Scientist: The target is an SCP domain-containing protein from Flavobacteriaceae.

Target sequence: MKTSLIKYFCAFVLLCTVFSCSKDDDNNTITETPSEVSITDEILKLVNEYRQTKGLEALAKNTTAEQLAADHTRYMISKGNINHDNFDTKFDTLREKENATGMAENVASFYPDARSVVDGWINSEGHRKNIEGNYTHTGIAAIKDESGRYYYTQIFYR

Starting minibinder: MKKKLKIIMPKANSADDGETAMQYEAPNGLRVRLFQDDNNVELTIVEDDGSDDDDLEALLEEIYDYLSPEDAAKAKAKVEEALKKLQ

A model of the two together, with the target as the first chain:
Amino acid sequence: MKTSLIKYFCAFVLLCTVFSCSKDDDNNTITETPSEVSITDEILKLVNEYRQTKGLEALAKNTTAEQLAADHTRYMISKGNINHDNFDTKFDTLREKENATGMAENVASFYPDARSVVDGWINSEGHRKNIEGNYTHTGIAAIKDESGRYYYTQIFYR
Amino acid sequence: MKKKLKIIMPKANSADDGETAMQYEAPNGLRVRLFQDDNNVELTIVEDDGSDDDDLEALLEEIYDYLSPEDAAKAKAKVEEALKKLQ
């Protein structure tokens, strides 16, 4: 078993009873906005704050990367696990539409909020190196499964 | 004609759940991809005809920066051996 605080970190324990009640939801998309700031905007803010502490330039949002992240997040929900499937195809799309020359991808599930998933990624060396990578743009998705649990994808490109 | 080379090797230290997924590309269709998990490093090189050795070296140097020094040295040796066999 892995040191999998990132994959299955038990924010579930905190809020499992509350999350089970989201039965009539609308299959949450990246366009769903919580109260005043969307969870994906909050993730971007936290990632860029972290990058600033490392002397790195902020990542800019990109609509193509956001759509790829959303599609992959829905794909992972349909599979019931996180993965990096179809990585080559996602890169091909970014190369074609954005002239990308590099791509990276962080995934996670079951973290209840932006702070927890970003902390989880930063505490994992492989995911942290992507956040610190030489990228210029990013796209983020956070989508709940049928049980109300979040799946996340962040795509980076340059 | 594209050529693919894939190298899978165990990590020297698997204490971190250290999943990584990233890929870089040079203009001539050369691609270098790194996946790693708790146990393994997987490096994939895809080349088109007439790929430039200088471009490959540059992309690999960026990829090796994602790895520990020990894993980078092992990956470099395995890539060199594999490319020699493709000649």
């Amino acid at each position: 078993m892995k040191t999998s605080l990132i994959k299955y970190f038990c924010a579930f324990v905190l809020l499992c009873t509350v999350f089970s009640c989201s039965k009539d939801d609308d299959n949450n998309t990246i366009t769903e906005t919580p109260s005043e700031v969307s969870i994906t905007d909050e993730i971007l803010k936290l990632v860029n704050e972290y990058r600033q502490t490392k002397g790195l330039e902020a990542l800019a949002k990109n609509t193509t990367a956001e759509q790829l992240a959303a599609d992959h997040t829905r794909y992972m929900i349909s599979k019931g696990n996180i993965n990096h499937d179809n990585f080559d195809t996602k890169f091909d799309t970014l190369r074609e539409k954005e002239n990308a020359t590099g791509m990276a991808e962080n995934v996670a599930s079951f973290y209840p909020d932006a702070r927890s998933v970003v902390d989880g990624w930063i505490n994992s060396e492989g995911h942290r190196k992507n956040i610190e990578g030489n990228y210029t743009h990013t796209g983020i998705a956070a989508i709940k499964d049928e049980s109300g649990r979040y799946y996340y994808t962040q795509i980076f490109y340059r | 004609m594209k050529k693919k080379l894939k190298i899978i090797m165990p990590k020297a230290n698997s204490a971190d759940d250290g999943e990584t997924a990233m890929q870089y590309e040079a203009p001539n269709g050369l691609r270098v991809r790194l996946f790693q998990d708790d146990n393994n490093v997987e490096l994939t090189i895809v080349e088109d005809d007439g790929s430039d050795d200088d471009d490959l070296e540059a992309l690999l140097e960026e990829i090796y920066d994602y790895l520990s020094p020990e894993d980078a040295a092992k990956a470099k040796a395995k890539v060199e051996e594999a490319l020699k066999k493709l000649q």

All structures here are models, so every effect on binding is predicted rather than measured.

Do the swaps G18E and F35Y together make this binder stickier to the target?

Colleague: No, it is predicted to be less sticky. In a binder loop, E18 adds hydrogen bonds to target S124 and the G126 backbone, which glycine only grazed. On the third strand, Y35 rests on target H84, whereas F35 rested on F87. Binder R31 also loses its salt bridge to target D92, and binder Y66 its hydrogen bond to N130. Either swap could be responsible.

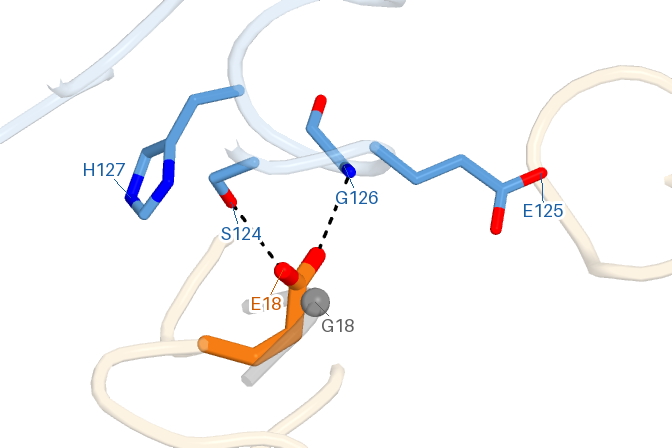
G18E beside target S124, E125, G126 and H127, with the old side chain gray, the new one orange and target residues blue. Dashes in these pictures mark polar contacts in a single prediction; a bond that most other predictions lack is treated as absent in the text.

Scientist: Would the starting design bind better or worse after M22K?

Colleague: Worse, according to the models. On the binder's second strand, lysine keeps methionine's contact with target A104 and adds a hydrogen bond to N130. But binder Y66 loses its own bond to N130, and binder F35 leaves target F87. A charge may be costly where a nonpolar side chain lay against the target.

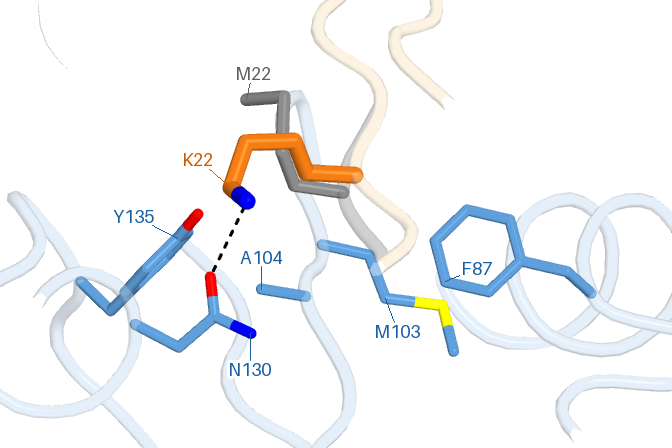
M22K with target F87, M103, A104, N130 and Y135.

Scientist: Does combining E19R with E25S impair binding?

Colleague: No, predicted binding is left about intact. Binder loop residue 19 loses its backbone hydrogen bond to target H127. On the second strand, S25 gives up glutamate's salt bridge to target R95 but still touches F91 and pairs with the T101 backbone. That bridge seems dispensable, unless the swaps offset each other. The starting design remains the parent.

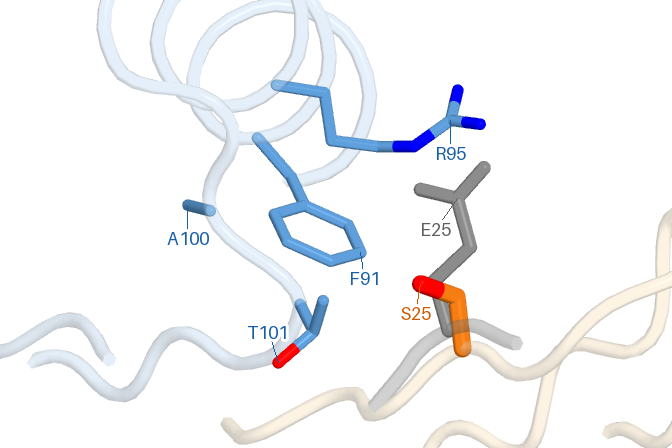
E25S with target F91, R95, A100 and T101.

Scientist: Is the interaction likely to be reinforced by Y24L?

Colleague: Yes, the prediction is a large reinforcement, and this variant becomes the parent. On the second strand, tyrosine pressed against target G102, Y135 and R158, while leucine only skims those and T101. Binder Y66 now leans on target N130, though binder R31 loses its bridge to D92. The contacts don't readily explain the gain. Perhaps the smaller side chain lets binder and target strands settle together more easily.

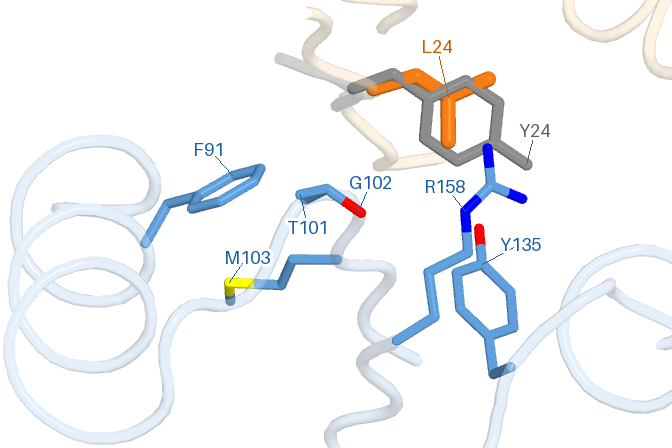
Y24L with target F91, T101, G102, M103, Y135 and R158.

Scientist: Up, down or flat: how does the variant with F35I and D65G affect binding?

Colleague: Down, and steeply, in the prediction. I35 loses the contact that the phenylalanine ring made with target F87. G65, in the binder's helix, keeps the backbone hydrogen bond to target K129, but glycine tends to destabilize helices. Lost aromatic packing, a looser helix or both could account for it.

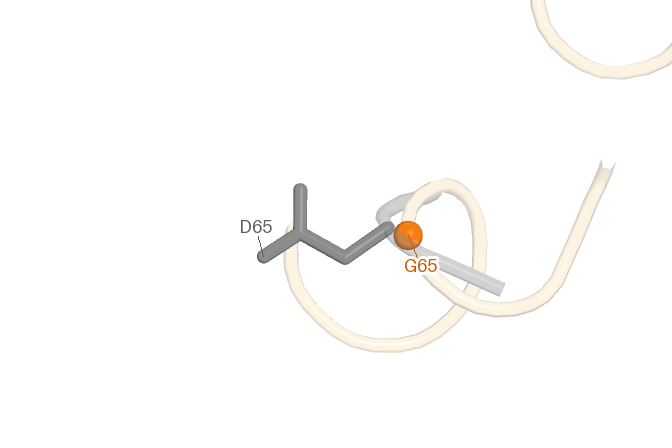
D65G, with no target residue near enough to be drawn.

Scientist: Do E19N and L24D make the parent stickier?

Colleague: No, it is expected to be far less sticky. N19 forms a backbone hydrogen bond to target H127, which glutamate only brushed in this parent. D24 forms a salt bridge with target R158, but binder E62 loses its bridge to that arginine, and binder Y66 its hydrogen bond to Y135. Aspartate may be competing with E62 while putting charge into a sheltered spot, though its effect isn't isolated.

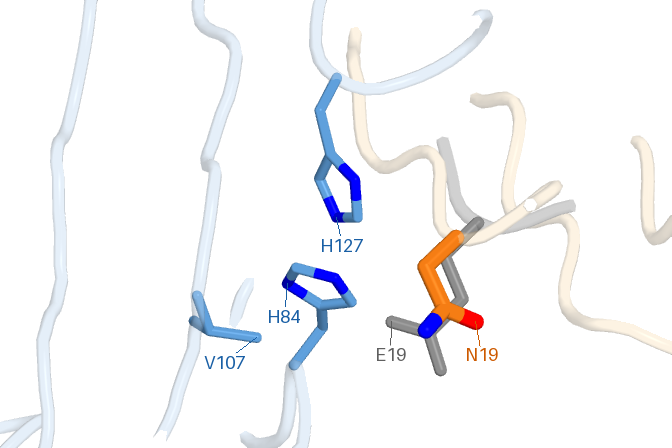
E19N with target H84, V107 and H127.

Scientist: Would binding be better or worse after Q23M?

Colleague: Better, as modelled, so this is the new parent. Like glutamine, M23 on the second strand pairs with the backbone of target M103 and lies against F87 and F91, and it also reaches D88. A flexible, nonpolar side chain probably suits those aromatic rings better than an amide does. Nearby, binder E19 gains backbone hydrogen bonds to target H84 and H127, and binder T20 settles on G126, while Y66 eases off N130.

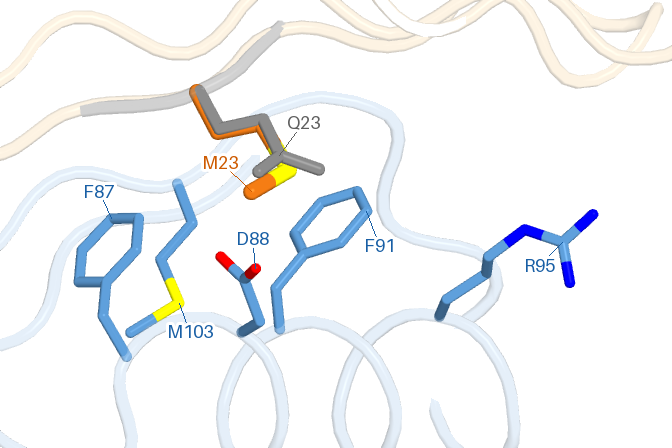
Q23M with target F87, D88, F91, R95 and M103.

Scientist: Does D17E impair binding?

Colleague: No, computed binding is about the same, and the parent stays. In the binder's loop, aspartate rested on target S124. The longer glutamate also touches E125 and makes hydrogen bonds along E125, G126 and H127. However, it brings its negative charge close to that of E125, which may cancel the benefit.

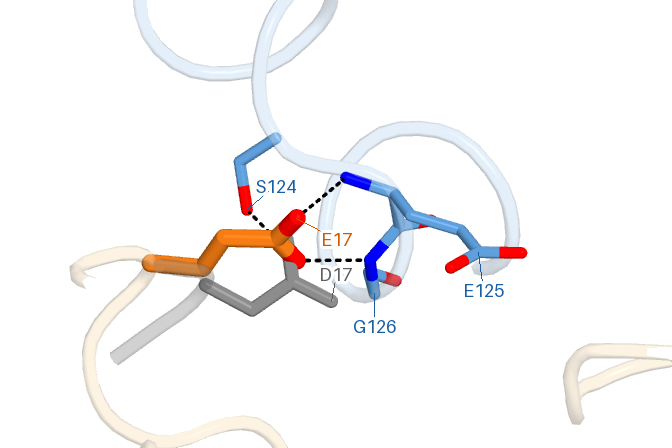
D17E with target S124, E125 and G126.

Scientist: Is the interaction likely to be reinforced by L24I with E62Y?

Colleague: No, it is predicted to be badly undermined. I24 grazes target T101, G102 and R158 just as leucine did. In the binder's helix, Y62 gives up the salt bridge to R158 for faint contact with target G133 and N134. Binder Y66 regains a hydrogen bond to N130. The missing bridge is the likelier cause, although isoleucine's different branching could contribute.

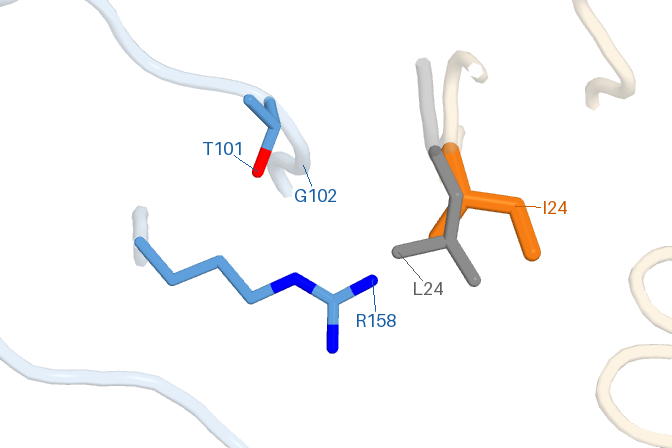
L24I with target T101, G102 and R158.

Scientist: Up, down or flat for L24F with E62K?

Colleague: Sharply down, the models say. F24 presses on target G102 and Y135, much as the original tyrosine did. K62 has no lasting target contact and puts a positive charge where glutamate paired with R158. Binder R31 picks up a bridge to target D88. Both the renewed bulk at 24 and the charge reversal are plausible causes.

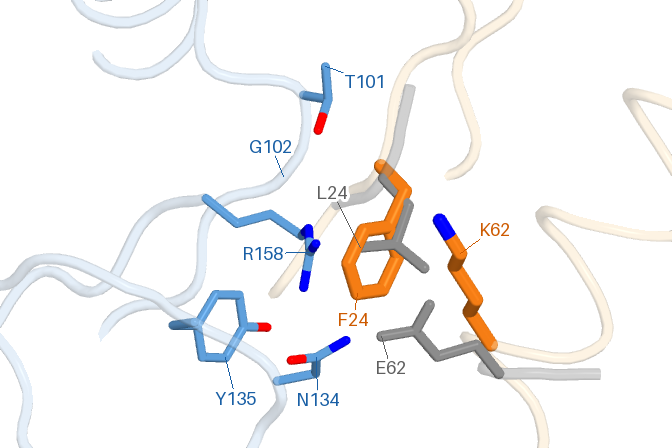
L24F and E62K with target T101, G102, N134, Y135 and R158.

Scientist: Does E19R with E62A make the binder stickier?

Colleague: No, predicted stickiness falls a long way. R19 retains the backbone hydrogen bonds to target H84 and H127, while A62 loses the bridge to R158 and holds nothing in its place. E19R appeared earlier in a variant with little effect, albeit on another parent, so suspicion falls on losing E62.

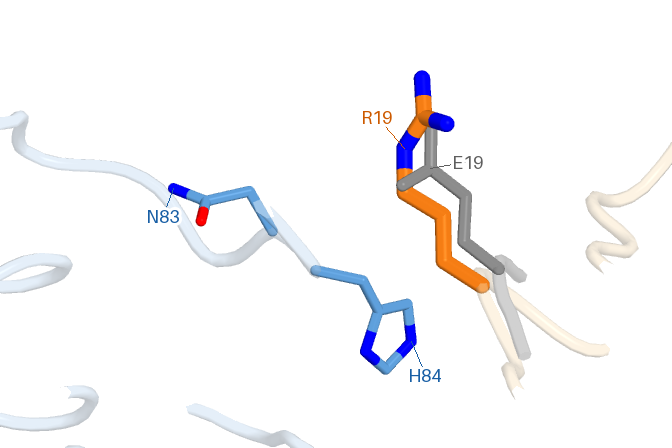
E19R with target N83 and H84.

Scientist: Would the parent bind better or worse after R33V?

Colleague: Neither, predicted binding is similar, so the swap isn't kept. On the third strand, valine still lies against target F87 but cannot make arginine's salt bridge to D88. That suggests this charge pair adds little, and that covering the ring may be enough.

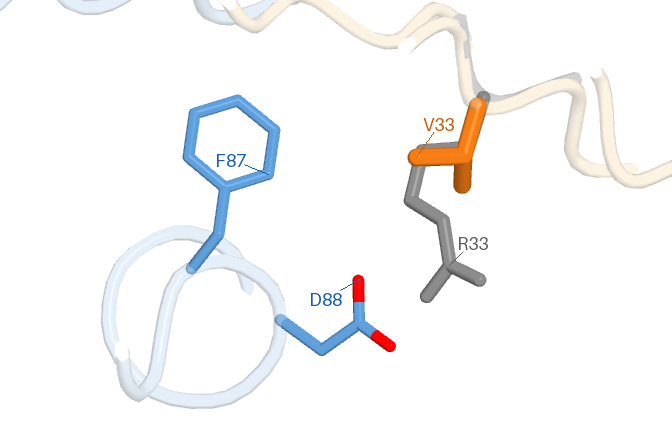
R33V with target F87 and D88.

Scientist: Do S14P and R33K impair binding?

Colleague: No, they improve predicted binding, and both pass into the new parent. Binder loop position 14 has no consistent target contact as serine or proline. K33 keeps arginine's packing on target F87 and its bridge to D88. Binder M23 slips off D88 and F35 off F87, so the contacts offer no explanation. Proline may stiffen the loop helpfully, but neither swap can be credited alone.

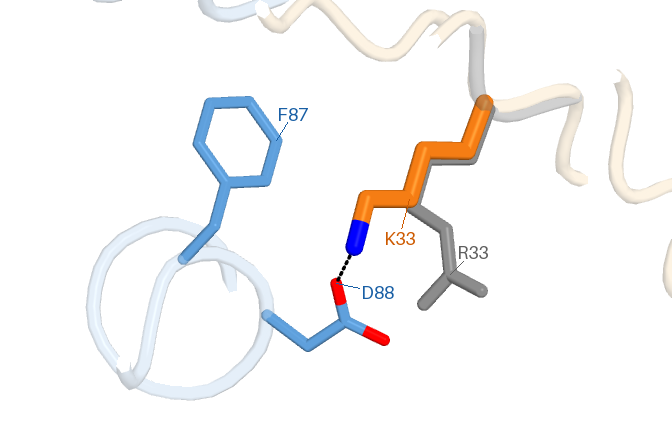
R33K with target F87 and D88.

Scientist: Is the interaction likely to be reinforced by T20S with Y66F?

Colleague: No, it is likely undermined. On the second strand, S20 keeps threonine's contact with target G126 but loses H127. In the helix, F66 lies against target K129, G133 and Y135, but lacks the hydroxyl that hydrogen-bonded to Y135. Each swap removes a small group that may be useful, and new backbone bonds from binder D17 to S124 and A21 to N130 apparently don't compensate.

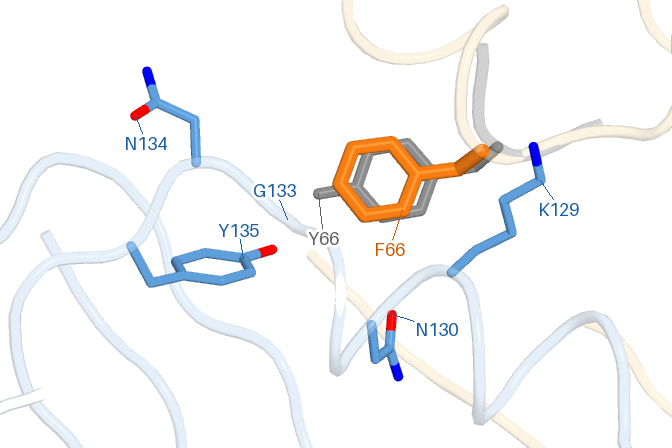
Y66F with target K129, N130, G133, N134 and Y135.

Scientist: Up, down or flat for M22V with L24Q?

Colleague: Down, by prediction. The shorter V22 trades methionine's packing on target A104 for glancing contacts there and nearby. Q24 hydrogen-bonds to target Y135 and R158, where leucine had little contact. Those bonds may not repay the cost of taking an amide out of water, or the looser fit at 22 may dominate.

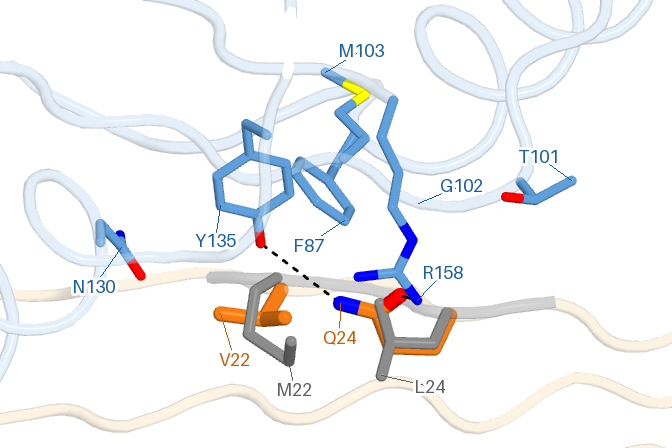
M22V and L24Q with target F87, T101, G102, M103, N130, Y135 and R158.

Scientist: Which design comes out best overall?

Colleague: The one carrying S14P, Q23M, Y24L and R33K. It is predicted to bind far better than the start, and its interface is modelled with confidence.

Final sequence: MKKKLKIIMPKANPADDGETAMMLEAPNGLRVKLFQDDNNVELTIVEDDGSDDDDLEALLEEIYDYLSPEDAAKAKAKVEEALKKLQ

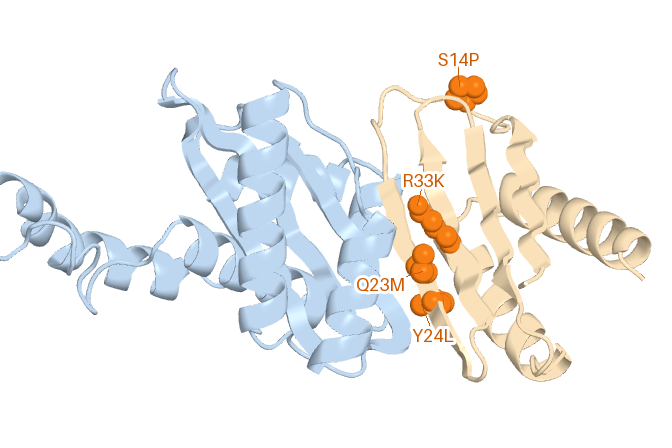
The final complex, with the target pale blue, the binder pale orange and the side chains that differ from the start as orange spheres.

Scientist: So what does this target want from a binder?

Colleague: The predictions favor a strand whose backbone, at binder positions 21, 23 and 25, pairs with target E105, M103 and T101. Along it, they favor methionine at 22 against target A104, methionine at 23 against F87 and F91, and leucine at 24, where a light nonpolar touch does better than tyrosine.

In the binder's helix, they favor E62 paired with target R158, since every variant losing that bridge does much worse, though always with another swap present. T20, F35, D65 and Y66 seem worth keeping, as do P14 and K33 together, but that evidence also comes from paired swaps. Binder positions 17 and 33 look tolerant, and 19 and 25 may be too.

The predictions argue against lysine at 22 and, less directly, against polar or aromatic side chains at 24 and glycine at 65. They also caution against chasing hydrogen bonds and salt bridges, because several variants add them and still lose predicted binding.